Substitutions in a minibinder designed against a plant SUEL-type lectin domain

The target was the SUEL-type lectin domain of beta-galactosidase 13 from Arabidopsis thaliana.

Target sequence: DDVHLTANLKCSGTKKISAVEFASFGNPNGTCGNFTLGSCNAPVSKKVVEKYCLGKAECVIPVNKSTFEQDKKDSCPKVEKKLAVQVKCG

Starting minibinder sequence: NSGVERRWALVYPSPDGYAVIYYEKGEPRMRIGAKSTKALRRIFRLVRRAVRGQKRLLRLLRREVKKAAEKLEEGKEELLEEVEEEIEEDLSQ

In silico complex, binder last:
Amino acid sequence: DDVHLTANLKCSGTKKISAVEFASFGNPNGTCGNFTLGSCNAPVSKKVVEKYCLGKAECVIPVNKSTFEQDKKDSCPKVEKKLAVQVKCG
Amino acid sequence: NSGVERRWALVYPSPDGYAVIYYEKGEPRMRIGAKSTKALRRIFRLVRRAVRGQKRLLRLLRREVKKAAEKLEEGKEELLEEVEEEIEEDLSQ
Repeated sequence: DDVHLTANLKCSGTKKISAVEFASFGNPNGTCGNFTLGSCNAPVSKKVVEKYCLGKAECVIPVNKSTFEQDKKDSCPKVEKKLAVQVKCG
Repeated sequence: NSGVERRWALVYPSPDGYAVIYYEKGEPRMRIGAKSTKALRRIFRLVRRAVRGQKRLLRLLRREVKKAAEKLEEGKEELLEEVEEEIEEDLSQ
């Protein structure tokens, strides 16, 4: 049960992450380029991903409740949480 | 500039199964694990929905599900038939 999962993003060459185009910890829908929010979304999702990734060539984001929900009550306790992230490199 | 580079990651941290999709050195990577055939089928279906239309990721998904299934004791033959049929359908799009 203690799998330490991370989201790893790395731009090619000398490029860096210039924008977080989508980020949701909860039940996001869709595929690459077409991600949409689901009914459950940690409100700090984008800010968290920006903290780890903006301006970086590579970022490693811990995917767990403490990182994305912090001390807040989980308003979606029966939802299997997942992270979807899309960034622009530039 | 039509060459705008984008990267994405999907992480499914379920207690009975997981999937992680990310980029390393510009290449997509995928890891899948599950404690049962039922959990692996669920993970396969979730990831397939998320990567449909992306042939490299579909081929990775097929490979990683087959690897995860090798560690399972029961029921994997029917799952692997489903995986092959559905991935071939998606690749033909």

All structures and changes in binding were computed predictions, and none was checked by experiment.

The first candidate carried R7A/Y12F/V20K, and its predicted binding was stronger than that of the starting design. In the binder's first strand, A7 gave up the arginine's hydrogen bond to the backbone of target K10 but kept the backbone pairing with target V87. F12 rested against target K82, as the tyrosine had. In the second strand, V20 had only grazed the target, whereas the longer lysine lay against target L5 and hydrogen-bonded to T6 and N8. Binder Q54 also gained a hydrogen bond to target T31. The lysine's polar contacts offered a plausible explanation, although it was not tested alone. This candidate became the working design.

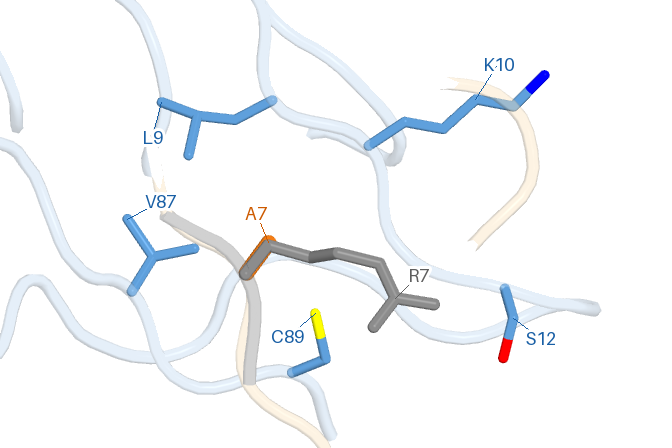
R7A is shown near target L9, K10, S12, V87 and C89, with the old side chain gray, the new one orange and target residues blue. Only one of the repeated predictions is pictured each time, with dashes for its possible hydrogen bonds; a bond that most other predictions lack is treated as absent in the text.

The reversion A7R left predicted affinity about the same. The hydrogen bond to the backbone of target K10 returned and binder L46 met target E80, while binder V4 lost target K88 and binder K20 lost its bond to target N8. The earlier gain therefore probably owed little to removing the arginine. The working design kept alanine.

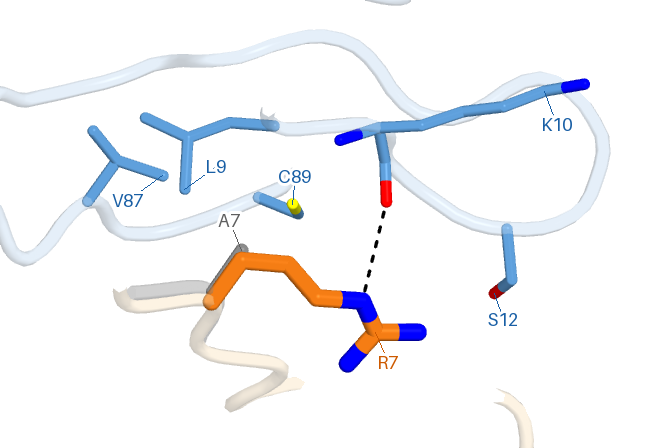
A7R is shown with target L9, K10, S12, V87 and C89.

Y18K/R42Y was predicted to weaken binding. In the second strand, K18 kept the tyrosine's contact with target L5 and added V3. In the first helix, Y42 replaced a salt bridge to target E80 with a hydrogen bond and packing. New contacts formed with target D2 and H4, but binder V11, P13 and K20 all lost touch with target L5. Either the missing charge pair or the poorer enclosure of that leucine could have been responsible, and neither substitution was kept.

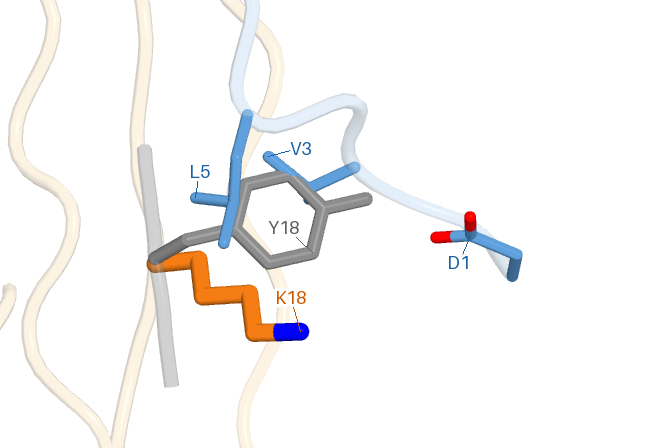
Y18K is shown with target D1, V3 and L5.

With S14G, in the loop after the binder's first strand, predicted affinity rose. Neither serine nor glycine made a lasting contact with the target, and the only change was that binder P13 left target L5, so the contacts did not explain the result. Glycine may have let the loop turn with less strain. It entered the working design.

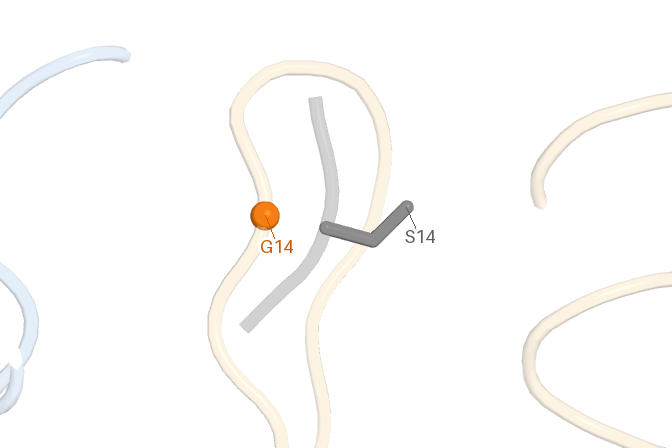
S14G is shown, with no target residue close enough to be drawn.

T37V, in the first helix, was predicted to be tolerated, with no clear gain or loss. Exchanging a hydroxyl for a methyl group presumably mattered little at a position that did not engage the target in either form. Contacts appeared elsewhere with target D1, D2 and V87 without evident benefit, and threonine stayed.

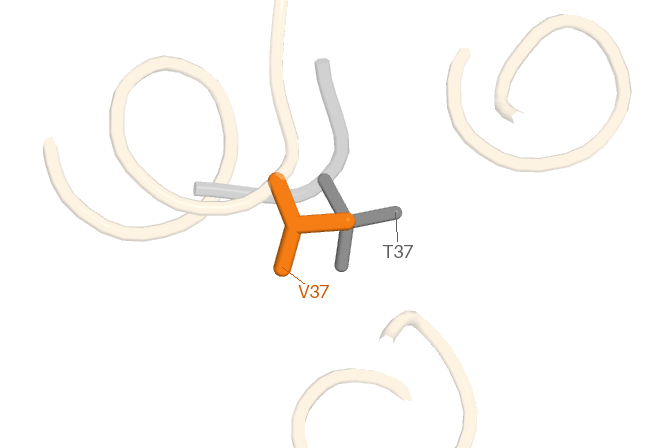
T37V is shown, with no target residue within drawing range.

The predicted effect of G17Y/V51I/L79F was slightly positive. In the second strand, Y17 reached target E80 with a hydrogen bond where glycine had made no steady contact. I51 in the first helix only brushed target T31, like the valine before it, and position 79 in the third helix stayed out of the interface. The new bond was the most visible explanation, though the two larger hydrophobic side chains might have altered the binder's own packing. All three were carried forward.

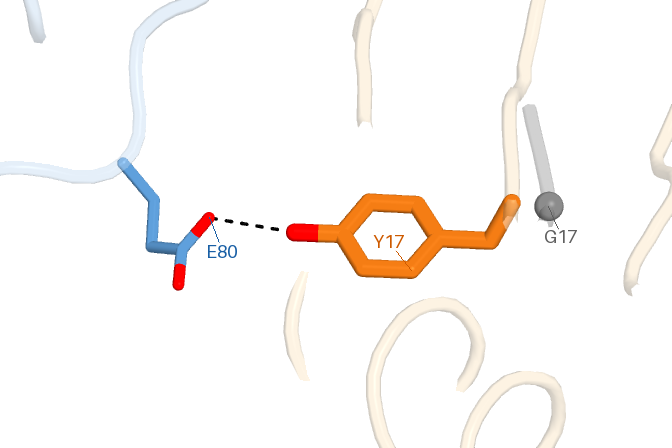
G17Y is shown with target E80.

Predicted binding was slightly stronger with W8F/Y18F. In the first strand, the smaller F8 ring still met target C32 and Q86 but touched G33 in place of F35. In the second, F18 lay against target L5, a fitting partner for a nonpolar ring, whereas Y18 in the working design had rested on target V3. Binder A7 and A9 gained contact with target L9, and binder R6 with target Q86, while binder Q54 lost its packing against target T31. The two contributions could not be separated, and both substitutions were adopted.

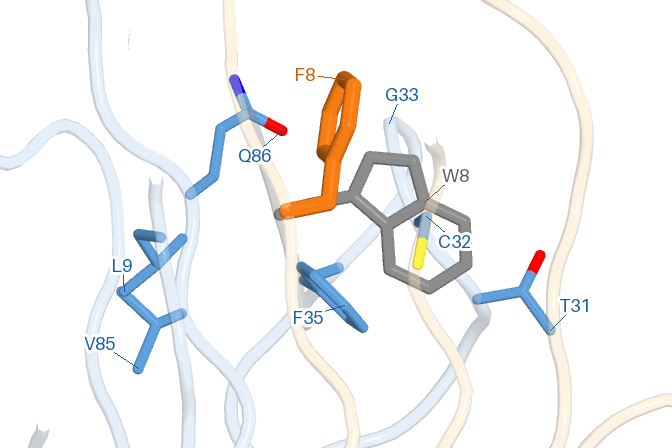
W8F is shown among target residues including C32, G33, F35 and Q86.

Predicted affinity fell sharply with A7Y/V11L. Both first-strand positions kept their backbone hydrogen bonds, but their side chains changed neighbours. Y7 met target C11 and C89 instead of L9, and L11 exchanged target A7 for T6 while retaining L5 and V63. Binder E5 also lost its packing against target S12 and K15 and its bond to the S12 backbone. The tyrosine may have crowded that loop aside, or leucine may have fitted poorly where the compact, strand-favoring valine had sat. The candidate was discarded.

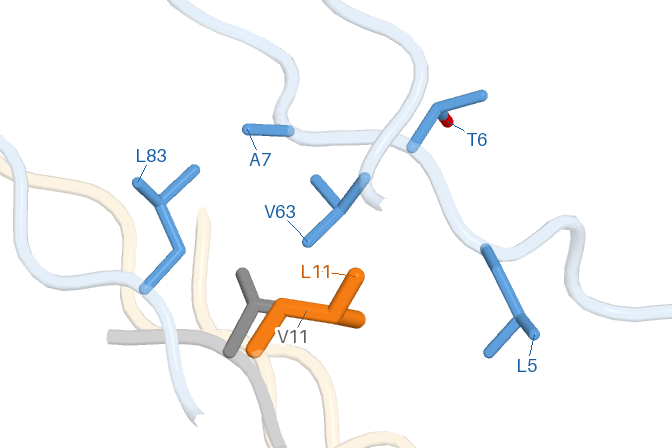
V11L is shown with target L5, T6, A7, V63 and L83.

F12Q/K20L was predicted to be severely damaging. Q12 preserved the contact with target K82 and added a hydrogen bond to the K81 backbone. L20, whose side chain could donate no hydrogen bond, lost the lysine's bonds to target T6 and N8 and its packing against L5, leaving only a glancing contact with T6. Together with the sparse contacts of the original valine, this suggested that position 20 needed both reach and a polar tip, although losing the ring at position 12 may also have mattered. The working design was unchanged.

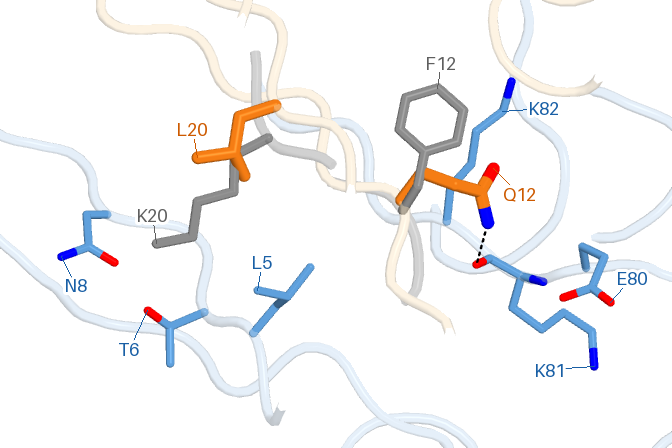
F12Q and K20L are shown with target L5, T6, N8, E80, K81 and K82.

For A7K/F8W, the predicted effect was roughly neutral. K7 lay against target K10 rather than L9, and W8 exchanged target G33 for T31 and F35 while keeping C32 and Q86. Elsewhere, contacts were gained with target D1 and T31, but binder R6, A9 and L10 lost target Q86, L9 and F35, respectively. The gains and losses appeared to cancel, and the pair was not retained.

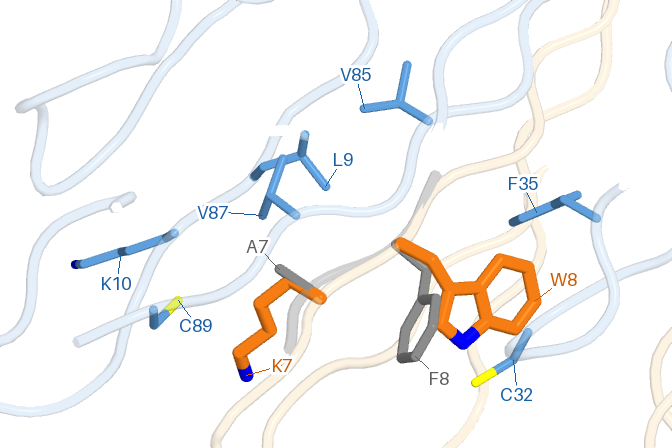
A7K and F8W are shown with target residues including L9, K10, C32 and F35.

A7R, tried alone in the current working design, was predicted to weaken binding slightly. Arginine kept the alanine's contact with target L9, added packing against K10 and bonded to the K10 backbone. Despite further gains at target E80 and T31, binder E5, R6 and A9 lost packing against target K15, Q86 and L9, respectively. As in the earlier, neutral reversion, the arginine's extra contacts seemed to come at the expense of others. Alanine again remained.

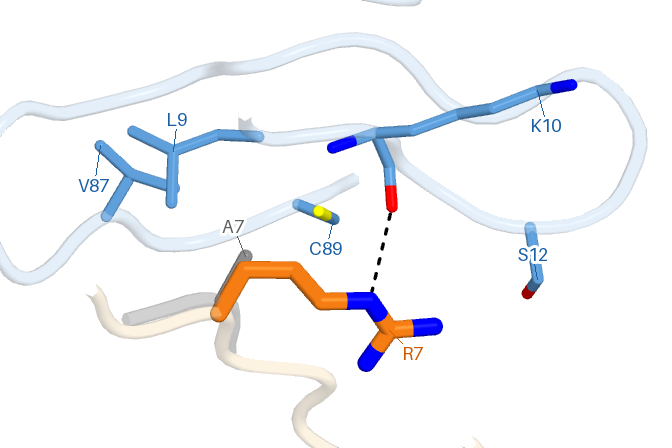
A7R is shown beside target L9, K10, S12, V87 and C89.

F8W/Y23S was predicted to be slightly advantageous. W8 again touched target F35 instead of G33, while S23 in the second strand gave up the tyrosine's contact with target C32. Binder Q54 regained packing against target T31, and binder R6, A7 and L10 each lost a contact. Since positions 8 and 23 had both touched target C32, the small serine may have left more room for tryptophan, but neither substitution was tested alone. Both joined the working design.

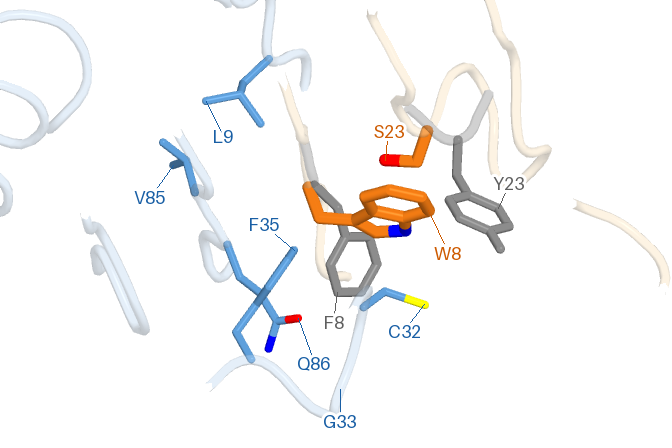
F8W and Y23S are shown with target L9, C32, G33, F35, V85 and Q86.

With G14R/Y17R, predicted binding was far weaker. Beforehand, G14 had made no lasting target contact and Y17 had hydrogen-bonded to target E80. Afterwards the binder could not be placed reliably on the target, so no new contacts could be interpreted. Removing a flexible glycine or bringing two positive charges close together might have disturbed the turn between the strands. The pair was rejected.

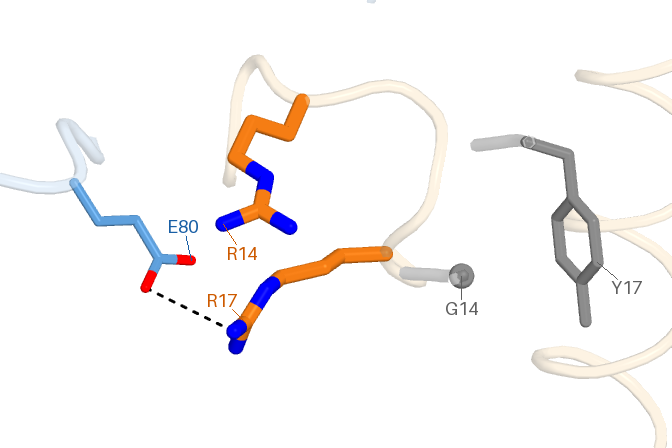
G14R and Y17R are shown with target E80, with the old binder superimposed on the new pose.

The predicted effect of W8Y/V11Y/L57G was strongly negative. Y8 made the same contacts as the earlier phenylalanine, which made it a less likely cause. Y11 kept its backbone pairing with target L83 and its contact with target A7, but left L5 and V63 to touch T6 and bond to the N8 backbone. Binder F18 and K20 also lost target L5, suggesting that the ring was too large for the valine's site. G57 removed the leucine's contact with target T31 and may have destabilized the second helix, so the loss could not be assigned to one position. None of the three was kept.

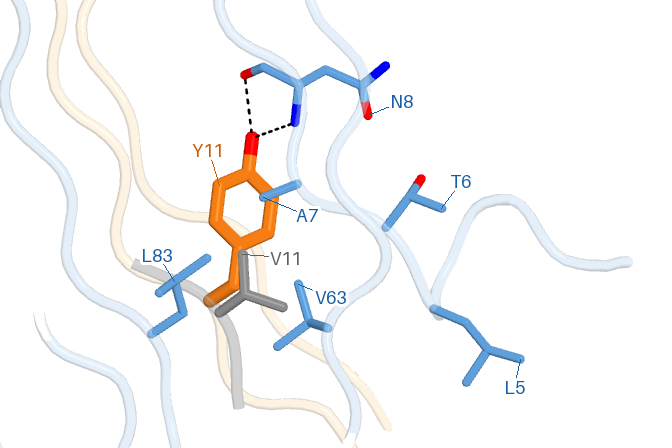
V11Y is shown with target L5, T6, A7, N8, V63 and L83.

The best design overall was the one obtained with F8W/Y23S. It differed from the start by R7A/Y12F/S14G/G17Y/Y18F/V20K/Y23S/V51I/L79F, its interface was modelled with confidence, and its predicted binding was far stronger than that of the starting design.

Final sequence: NSGVERAWALVFPGPDYFAKIYSEKGEPRMRIGAKSTKALRRIFRLVRRAIRGQKRLLRLLRREVKKAAEKLEEGKEEFLEEVEEEIEEDLSQ

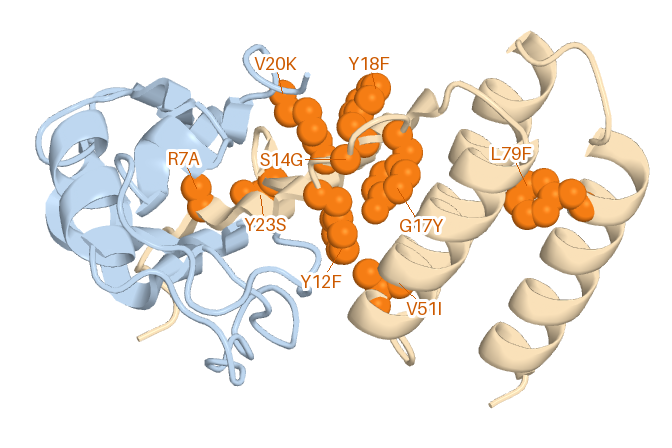
The final complex is shown with the target pale blue, the binder pale orange and the side chains that differ from the start as orange spheres.

Taken together, the predictions favored a binder whose backbone paired with target C89, V87, V85 and L83 through positions 5, 7, 9 and 11. Along this stretch, binder E5 and R6 formed salt bridges with target K15 and E21, alanine sufficed at position 7, and tryptophan or phenylalanine at position 8 covered target C32 and Q86. A compact valine at position 11 sat among target L5, A7 and V63, and an aromatic ring at position 12 lay against target K82.

Beyond that strand, the predictions favored glycine at binder position 14, the only substitution that improved predicted binding when tested alone. The preferred combinations also had phenylalanine at position 18 against target L5, a long hydrogen-bond donor, lysine, at position 20 for target T6 and N8, and binder Y17 and R42 as partners for target E80. Longer side chains at position 7 brought no predicted benefit. On the evidence of combined substitutions only, the changes to avoid were added bulk at position 11, an aliphatic residue at position 20, paired arginines at positions 14 and 17, and those that loosened the packing around target L5.